Editing a nanobody against a DUF4365 domain-containing protein

The target is a DUF4365 domain-containing protein from Hyphomicrobiales.

Target sequence: MLTNSCNWDGLDKLRVGRFGEYFAKMAFTRAGYDVYSPEVDDRAIDFVIRTCGAEMRYLEIQVKTVRLARSSYVFMRKKHFPISPDRYLALVTLKQGEEPELYLIPLTVWADPAAPFVSRDYEGKKSDPEYGLTASAKNLNQLGTYRFTERFELAD

Starting nanobody, numbered sequentially rather than by an antibody scheme: QVQLVESGGGLVQAGDSLRLSCAASGRTFGNGAMGWFRQALGKEREFVAVIFLILGVTYYTDSVKGRFTISRDNAKNTVYLQMNSLKPEDTAVYYCARGRSVSIYGFARPGEYDYWGQGTQVTVSS

Modelled complex:
């Protein structure tokens, strides 16, 4: 009986989203990156990380949080978050009863997308163009190479 | 499993440049870290350089900063070490290493790495 662990289905949508942003920030902070939050709400960029290696880089992060009870479609508007080598999707996945997982996906994968990534322009329609991803337990096996595994002082 | 094959070693003169390659075979690795260590005759294996593969963050030991550059080609599953302005002190066997979960504070420790190549000799004469 899971009484005290990871009850993601018990949170409302706004808290799920906020949890995901905090989780991603903590994961990057624990990995030794500096995290900068904008003072003005930006629909695309949730925060910026500064790398700590030989070259300093500023990377723009958009967080999407999904609960894996079923597949979820996540997307980023092309006009607000266009492809750049400095832009990443931080996908936080929540499986009921389990610890969260983080996938860090460079936006450059959408330059020539293959499943599970899609690029939609909605030619001739009013819908805004988007970069998309169907997040499901099945598709996460295909995303293993993007699983964020950098850690502080641990080797398991 | 993963096999790492180094190439590009050889005998060069001080001041020359050399580029080492490390090709990884087996499962695709887009995360974790790949790095270079070296071992001079009679000495312990020492850290040279590392690249964390998702974000491309790099670190170097102090004695090679500004002279060596680590880079990657994800399409070829290959990591390179460009070695410029070589000195006799750089003479060593150079080993490629791969770690799936490498700490940014532990990347200089050989124990953080799961897979190792057989090594390639670099000899720098004066």
């Amino acid at each position: 009986m899971l009484t005290n662990s990871c009850n993601w289905d018990g949170l409302d949508k706004l808290r799920v989203g906020r949890f995901g942003e905090y989780f991603a920030k903590m994961a990057f902070t624990r990995a030794g990156y500096d995290v900068y939050s904008p003072e003005v709400d930006d629909r695309a960029i949730d925060f910026v990380i500064r790398t700590c290696g030989a070259e300093m880089r500023y990377l723009e992060i958009q967080v999407k949080t999904v609960r894996l009870a079923r597949s979820s479609y996540v997307f980023m508007r092309k006009k607000h978050f266009p492809i750049s080598p400095d832009r990443y999707l931080a996908l936080v996945t929540l499986k009921q009863g389990e610890e969260p997982e983080l996938y860090l996906i460079p936006l450059t994968v959408w330059a020539d997308p293959a499943a599970p990534f899609v690029s939609r322009d909605y030619e001739g329609k009013k819908s805004d163009p988007e970069y998309g991803l169907t997040a499901s337990a099945k598709n996460l096996n295909q995303l293993g190479t993007y699983r964020f595994t950098e850690r502080f002082e641990l080797a398991d | 499993q993963v096999q790492l094959v180094e190439s590009g070693g050889g005998l060069v003169q001080a001041g020359d440049s050399l580029r080492l390659s490390c090709a990884a075979s087996g499962r695709t690795f887009g995360n974790g870290a790949m790095g270079w260590f070296r071992q001079a005759l009679g000495k312990e294996r020492e850290f040279v350089a590392v690249i964390f593969l998702i974000l491309g963050v790099t670190y170097y030991t102090d004695s090679v900063k500004g002279r060596f550059t680590i880079s990657r080609d994800n399409a070829k599953n290959t990591v390179y070490l460009q070695m410029n302005s070589l000195k006799p002190e750089d003479t060593a066997v150079y080993y490629c290493a791969r770690g799936r979960s490498v700490s940014i504070y532990g990347f200089a420790r050989p124990g953080e790495y799961d897979y190792w190549g057989q090594g390639t000799q670099v000899t720098v004469s004066s």

Every structure and outcome here is a computer prediction, not a laboratory measurement.

The first design changes binder Tyr105 to Phe in CDR3, where the tyrosine rests against target Phe152. The variant is predicted to bind about as well as the start, and the edit is not kept. The new ring lies against target Gly32 in a shifted pose, and binder Asn31 changes hydrogen-bond partners. The tyrosine's hydroxyl appears dispensable.

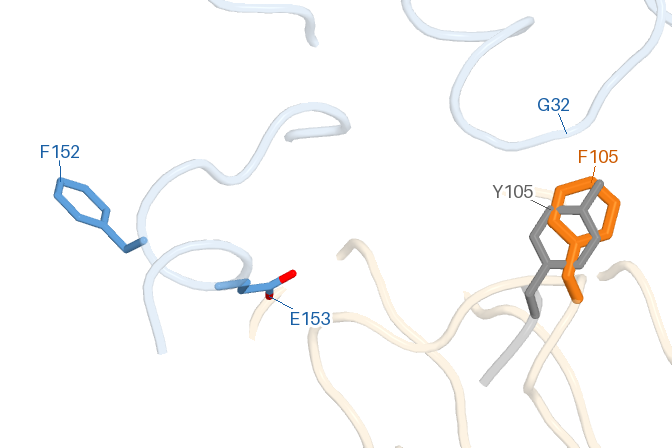
Tyr105 to Phe, with the old side chain gray, the new one orange, and target Gly32, Phe152 and Glu153 blue. Dashes in these pictures mark polar contacts in a single prediction; a bond that most other predictions lack is treated as absent in the text.

The next design changes Thr58 to Val in CDR2. The threonine shares a backbone hydrogen bond with target Ala54. If we introduce this edit, we can expect steady binding, so the start remains the best design so far. The pose shifts but the bond survives, probably because it needs no side-chain atoms.

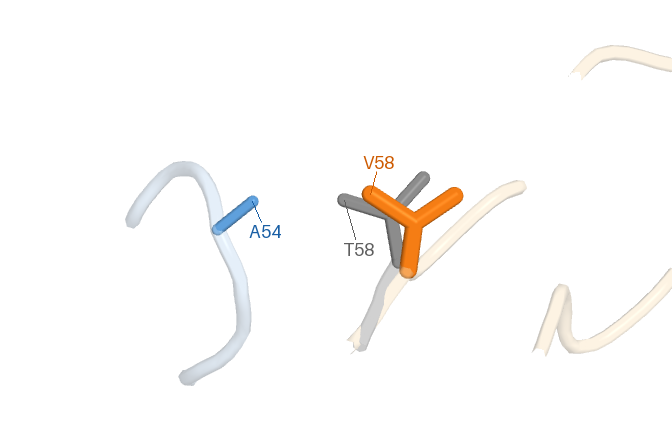
Thr58 to Val, with target Ala54.

Now Leu55 to Asn, Ser103 to Gln and Arg109 to Tyr come together. Leu55, in CDR2, nestles among target Tyr33, Leu59, Tyr88 and Leu104, and its backbone hydrogen-bonds to target Arg57. In CDR3, Ser103 grazes target residues 151 to 154, and Arg109 has no lasting partner. Should these edits be made, predicted recognition deteriorates sharply, and they are dropped. No reliable pose emerges. A polar amide in a hydrophobic pocket is a plausible cause, though the edits cannot be separated.

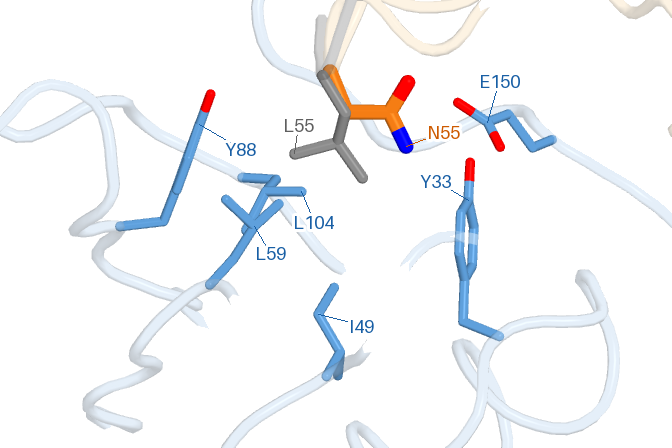
Leu55 to Asn, laid onto the earlier pose, with target Tyr33, Ile49, Leu59, Tyr88, Leu104 and Glu150.

Another design combines Gly56 to Glu, Thr58 to Ile and Tyr105 to Arg. Gly56 brushes target Arg57, Thr58 has its backbone bond to target Ala54, and Tyr105 leans on target Phe152. Owing to these edits, the modelled complex strengthens, and this becomes the best design so far. Glu56 still only brushes its neighbour, while Ile58 keeps the bond and also packs against target Ala54. Arg105 lies along target Phe152 and Glu153, and binder Ile104 gains contact with target Tyr33. The added packing may explain the gain, but no single edit can claim it.

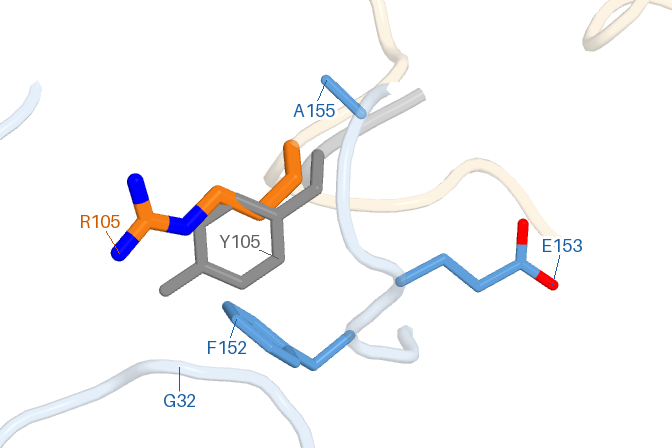
Tyr105 to Arg, with target Gly32, Phe152, Glu153 and Ala155.

On that new background, we change Leu55 to Tyr, in the pocket of target Tyr33, Leu59, Tyr88 and Leu104. This variant is predicted to leave the binder far less able to bind, and it is discarded. The binder can no longer be placed with confidence. Since the edit stands alone, position 55 clearly matters; the rigid, hydroxyl-tipped ring probably fits poorly where leucine sat.

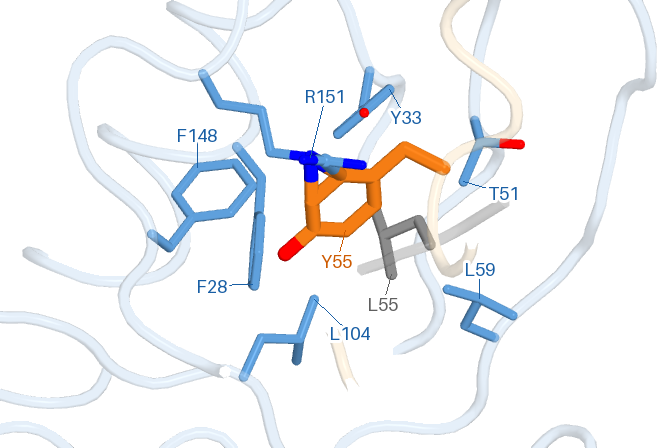
Leu55 to Tyr, with target Phe28, Tyr33, Thr51, Leu59, Leu104, Phe148 and Arg151.

The following design joins Leu55 to Tyr with Ser101 to Asp and Arg109 to Phe. Leu55 fills its pocket, Ser101 in CDR3 hydrogen-bonds to target Thr149 and Arg151, and Arg109 just reaches target Asp156. If we introduce all three, we see much looser predicted binding, so none is kept. There is no dependable pose to inspect. The tyrosine could account for the loss, and the other edits do not rescue it.

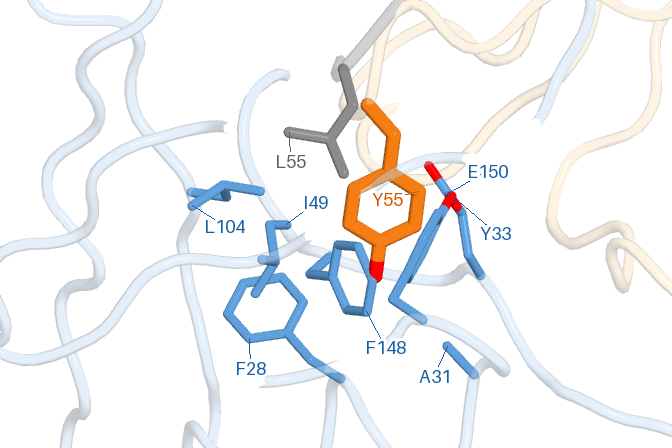
Leu55 to Tyr, laid onto the earlier pose, with target Phe28, Ala31, Tyr33, Ile49, Leu104, Phe148 and Glu150.

Next comes Val57 to Phe, at a CDR2 residue that sits against target Thr51. Should this edit be made, recognition is expected to deteriorate greatly, and valine stays. The ring touches target Tyr33, Thr51, Arg57 and Leu59, but the pose shifts. Although binder Arg105 gains a salt bridge to target Asp34, binder Asn31, Leu55 and Ile58 lose hydrogen bonds to target Arg147, Arg57 and Ala54, respectively. The extra bulk seems to lever the loop out of position, so a side chain can gain contacts at the whole interface's expense.

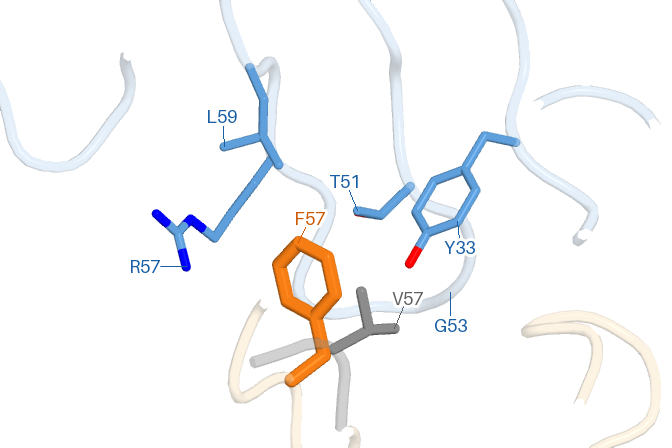
Val57 to Phe, with target Tyr33, Thr51, Gly53, Arg57 and Leu59.

We then take Leu55 to Val, Ile58 to Val and Ser103 to Gly. Leu55 occupies the pocket and Ile58 holds target Ala54, while Ser103 touches target Arg151 and hydrogen-bonds to the backbone of target Glu153. With these edits, the computed complex weakens severely, and they are set aside. The pose is too uncertain to read. Valine may be too short for the pocket, but all three edits remove atoms from the interface.

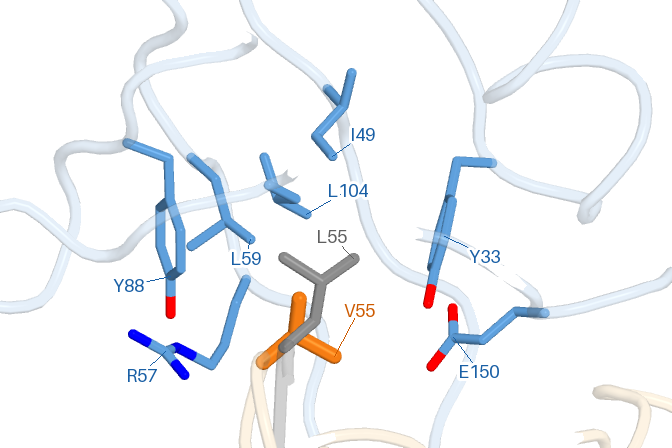
Leu55 to Val, with target Tyr33, Ile49, Arg57, Leu59, Tyr88, Leu104 and Glu150.

A single edit, Ser103 to Thr, adds a methyl group to the serine that contacts target Arg151 and Glu153. The variant is predicted to be less able to bind and is not retained. Threonine packs against both residues but lacks serine's hydrogen bond. Binder Ser101 also loses hydrogen bonds to target Thr149 and Arg151, and binder Glu112 loses its salt bridge to that arginine. Branching near the backbone may disturb this polar network.

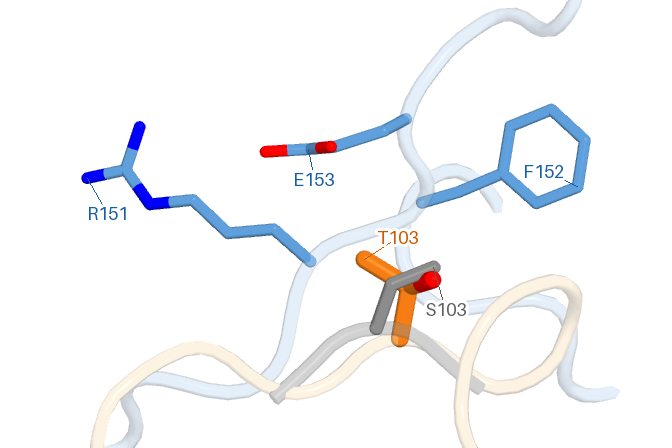
Ser103 to Thr, with target Arg151, Phe152 and Glu153.

The next design makes Tyr59 to Phe, Ser101 to Gly and Ser103 to Met. Tyr59, in CDR2, lies on target Gly53, and the serines between them bond to target Thr149, Arg151 and Glu153. If we introduce these edits, we see tighter predicted binding, and all three enter the best design so far. Phe59 covers target Cys52 and Gly53, Gly101 skims target Glu150, and Met103 packs against target Ala31 and Glu150.

The pose shifts, bringing binder Ile54 and Val102 onto target Phe148 and giving binder Ile104 a backbone bond with target Ala31. The serines' bonds disappear, as do contacts from binder Phe52, Arg100 and Glu112. CDR3 seems to trade its polar network for better packing, though the credit belongs to the edits jointly.

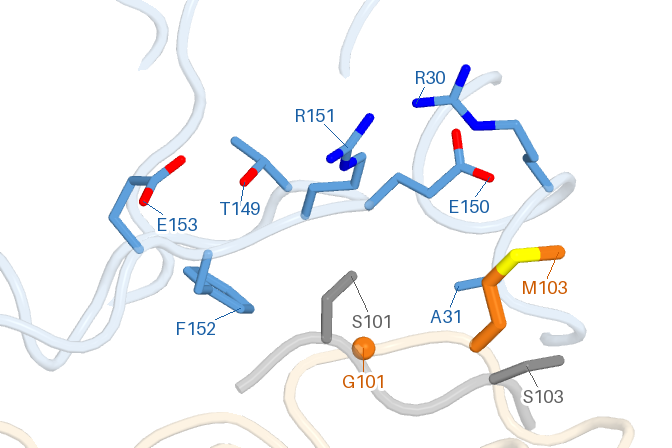
Ser103 to Met and Ser101 to Gly, with target Arg30, Ala31 and Thr149 through Glu153.

From there we try Phe29 to Arg, Ile54 to Glu and Arg105 to Leu. Phe29, in CDR1, lightly touches target Thr145; Ile54, in CDR2, sits against target Leu104, Tyr146 and Phe148; Arg105 now has no regular partner. Should these edits be made, modelled recognition falls steeply, so they are dropped. No trustworthy pose remains. Burying a carboxylate against that hydrophobic patch is the likeliest cause, although it is not tested alone.

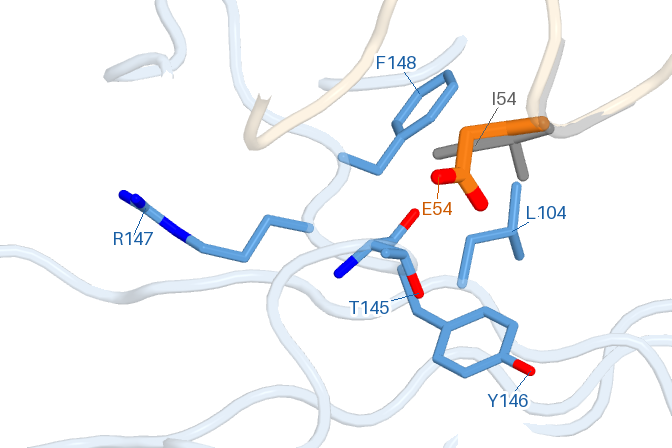
Ile54 to Glu, laid onto the earlier pose, with target Leu104 and Thr145 through Phe148.

The edit Glu112 to Arg reverses the charge of a CDR3 residue that now makes no stable target contact. Owing to it, the complex is predicted to strengthen, giving a new best design so far. Arg112 has no stable contact either, but the backbones of binder Val102 and Met103 gain hydrogen bonds to target Glu150. The effect appears indirect, perhaps through loop shape or longer-range electrostatics.

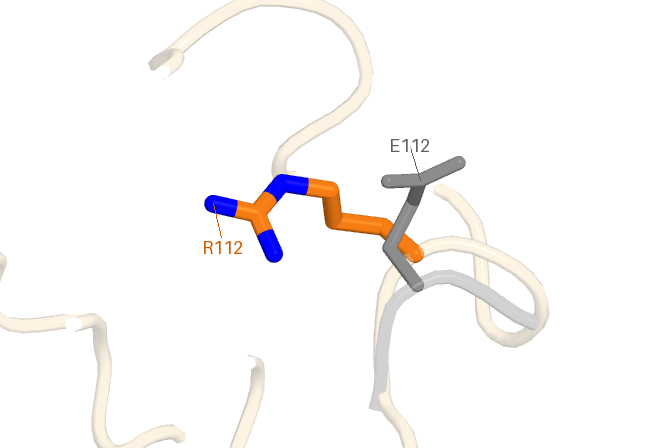
Glu112 to Arg, with no target residue close enough to be drawn.

With Arg112 in place, a design combines Phe59 to Leu, Arg100 to Phe and Tyr115 to Leu. Phe59 covers target Cys52 and Gly53; in CDR3, Arg100 grazes target Phe152 and Tyr115 has no steady partner. The variant is expected to be far less able to bind, and it is discarded. Binder Leu59 reaches only target Gly53, and neither of the other new residues engages the target. Losing the flat ring may be responsible, though indirect CDR3 effects remain possible.

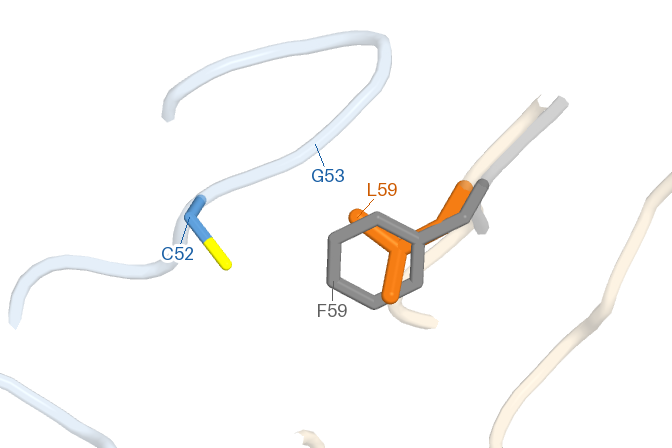
Phe59 to Leu, with target Cys52 and Gly53.

Another makes Phe59 to Ala, Arg105 to Asp and Tyr115 to Phe. Phe59 lies on the same target loop, Arg105 brushes target Ala31, and Tyr115 is unengaged. If we introduce these edits, computed binding is much looser, and none carries forward. Ala59 scarcely reaches target Gly53 and Ala54, while Asp105 and Phe115 find no partner. The pose shifts, and the CDR3 backbone bonds to target Glu150 vanish. This again suggests a need for the ring, without isolating it.

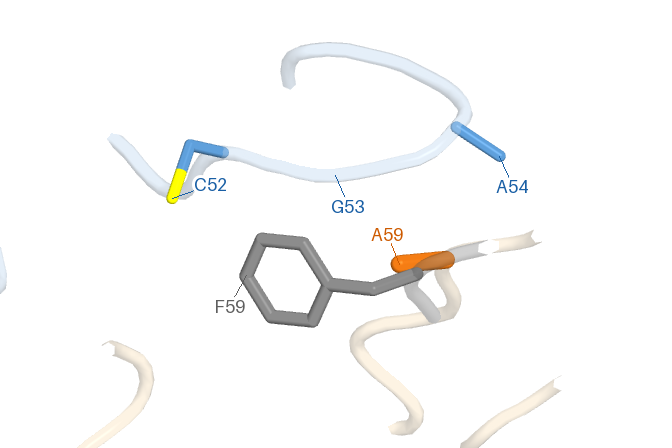
Phe59 to Ala, with target Cys52, Gly53 and Ala54.

Next are Thr28 to Glu, Met103 to Leu and Tyr115 to His. Of the old residues, only Met103 consistently meets the target, at Ala31 and Glu150. Should these edits be made, predicted recognition continues essentially unaltered, and the best design so far stands. Leu103 packs against target Ala31, Glu150 and Glu153, Glu28 in CDR1 just reaches target Arg147, and His115 is unengaged. Leucine seems a fair hydrophobic substitute for methionine here.

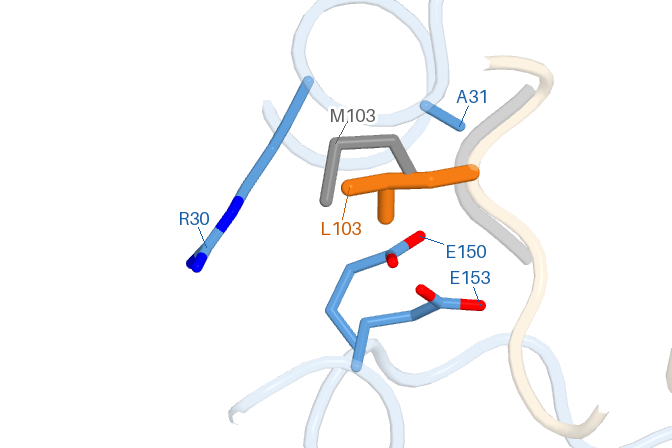
Met103 to Leu, with target Arg30, Ala31, Glu150 and Glu153.

We now combine Gly30 to Leu, Val57 to Gly and Phe59 to Ile. Gly30, in CDR1, skims target Thr145, Val57 touches target Tyr33 and Thr51, and Phe59 covers target Cys52 and Gly53. Owing to these edits, the modelled complex weakens greatly, and they are dropped. No pose is reliable. Removing packing at two CDR2 positions is a reasonable explanation, though the leucine may also contribute.

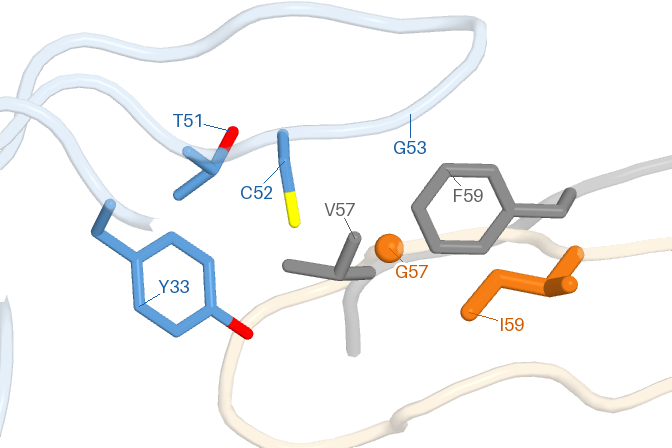
Phe59 to Ile and Val57 to Gly, with target Tyr33, Thr51, Cys52 and Gly53.

The edit Gly30 to Asn replaces that same glycine beside target Thr145. The variant is predicted to be about as able to bind, so glycine stays. Asn30 hydrogen-bonds to target Thr145 and packs against it and target Tyr146. However, binder Ile54 loses contact with target Phe148, and binder Met103 loses its bond to target Glu150. The gains and losses appear to cancel.

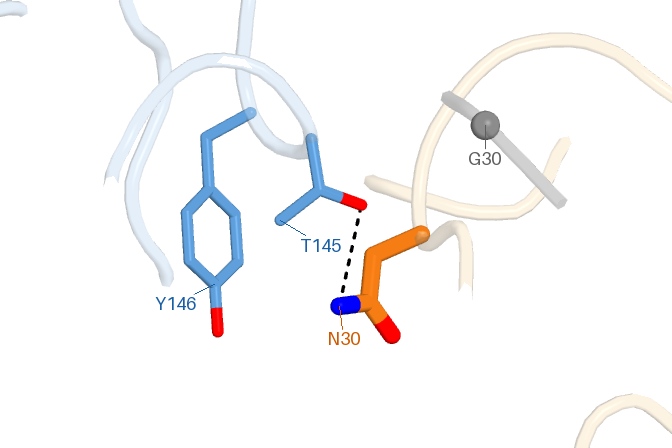
Gly30 to Asn, with the old binder laid onto the new pose, beside target Thr145 and Tyr146.

The best design overall carries Gly56 to Glu, Thr58 to Ile, Tyr59 to Phe, Ser101 to Gly, Ser103 to Met, Tyr105 to Arg and Glu112 to Arg. It is predicted to bind far better than the start, with a confidently modelled interface.

Final sequence: QVQLVESGGGLVQAGDSLRLSCAASGRTFGNGAMGWFRQALGKEREFVAVIFLILEVIFYTDSVKGRFTISRDNAKNTVYLQMNSLKPEDTAVYYCARGRGVMIRGFARPGRYDYWGQGTQVTVSS

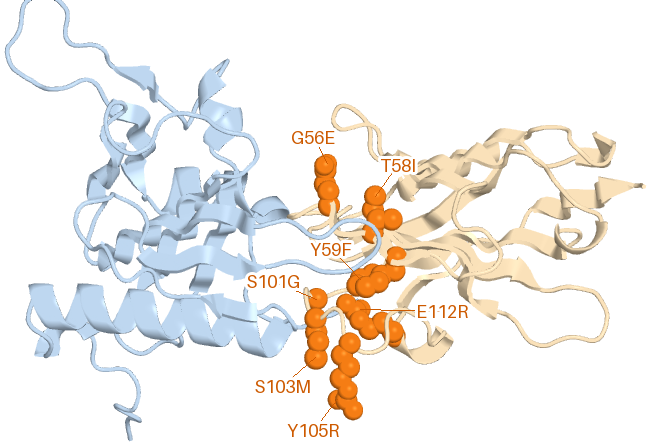
The whole final complex, with the target pale blue, the binder pale orange, and side chains that differ from the start as orange spheres.

Against this target, the predictions favor a closely fitted, hydrophobic CDR2. They prefer leucine at binder position 55, in the pocket of target Tyr33, Leu59, Tyr88 and Leu104, with binder Ile54 against target Leu104, Tyr146 and Phe148. A compact valine suits binder position 57, beside target Tyr33 and Thr51. Binder Ile58 offers both packing and a backbone bond to target Ala54, and an aromatic ring at binder position 59 appears to suit target Cys52 and Gly53.

Elsewhere, the favored binder keeps Asn31 bonded to the backbone of target Arg147. Its CDR3 combines Gly101 with methionine or leucine at 103 and benefits indirectly from Arg112. Binder residues 102 to 104 then supply packing and backbone bonds around target Ala31, Tyr33, Phe148 and Glu150.

The predictions argue against tyrosine at binder position 55, phenylalanine at 57 and, in the earlier CDR3 arrangement, threonine at 103. Less directly, because the edits come in groups, they discourage a charge at 54, a shorter or polar side chain at 55, glycine at 57 and loss of the ring at 59.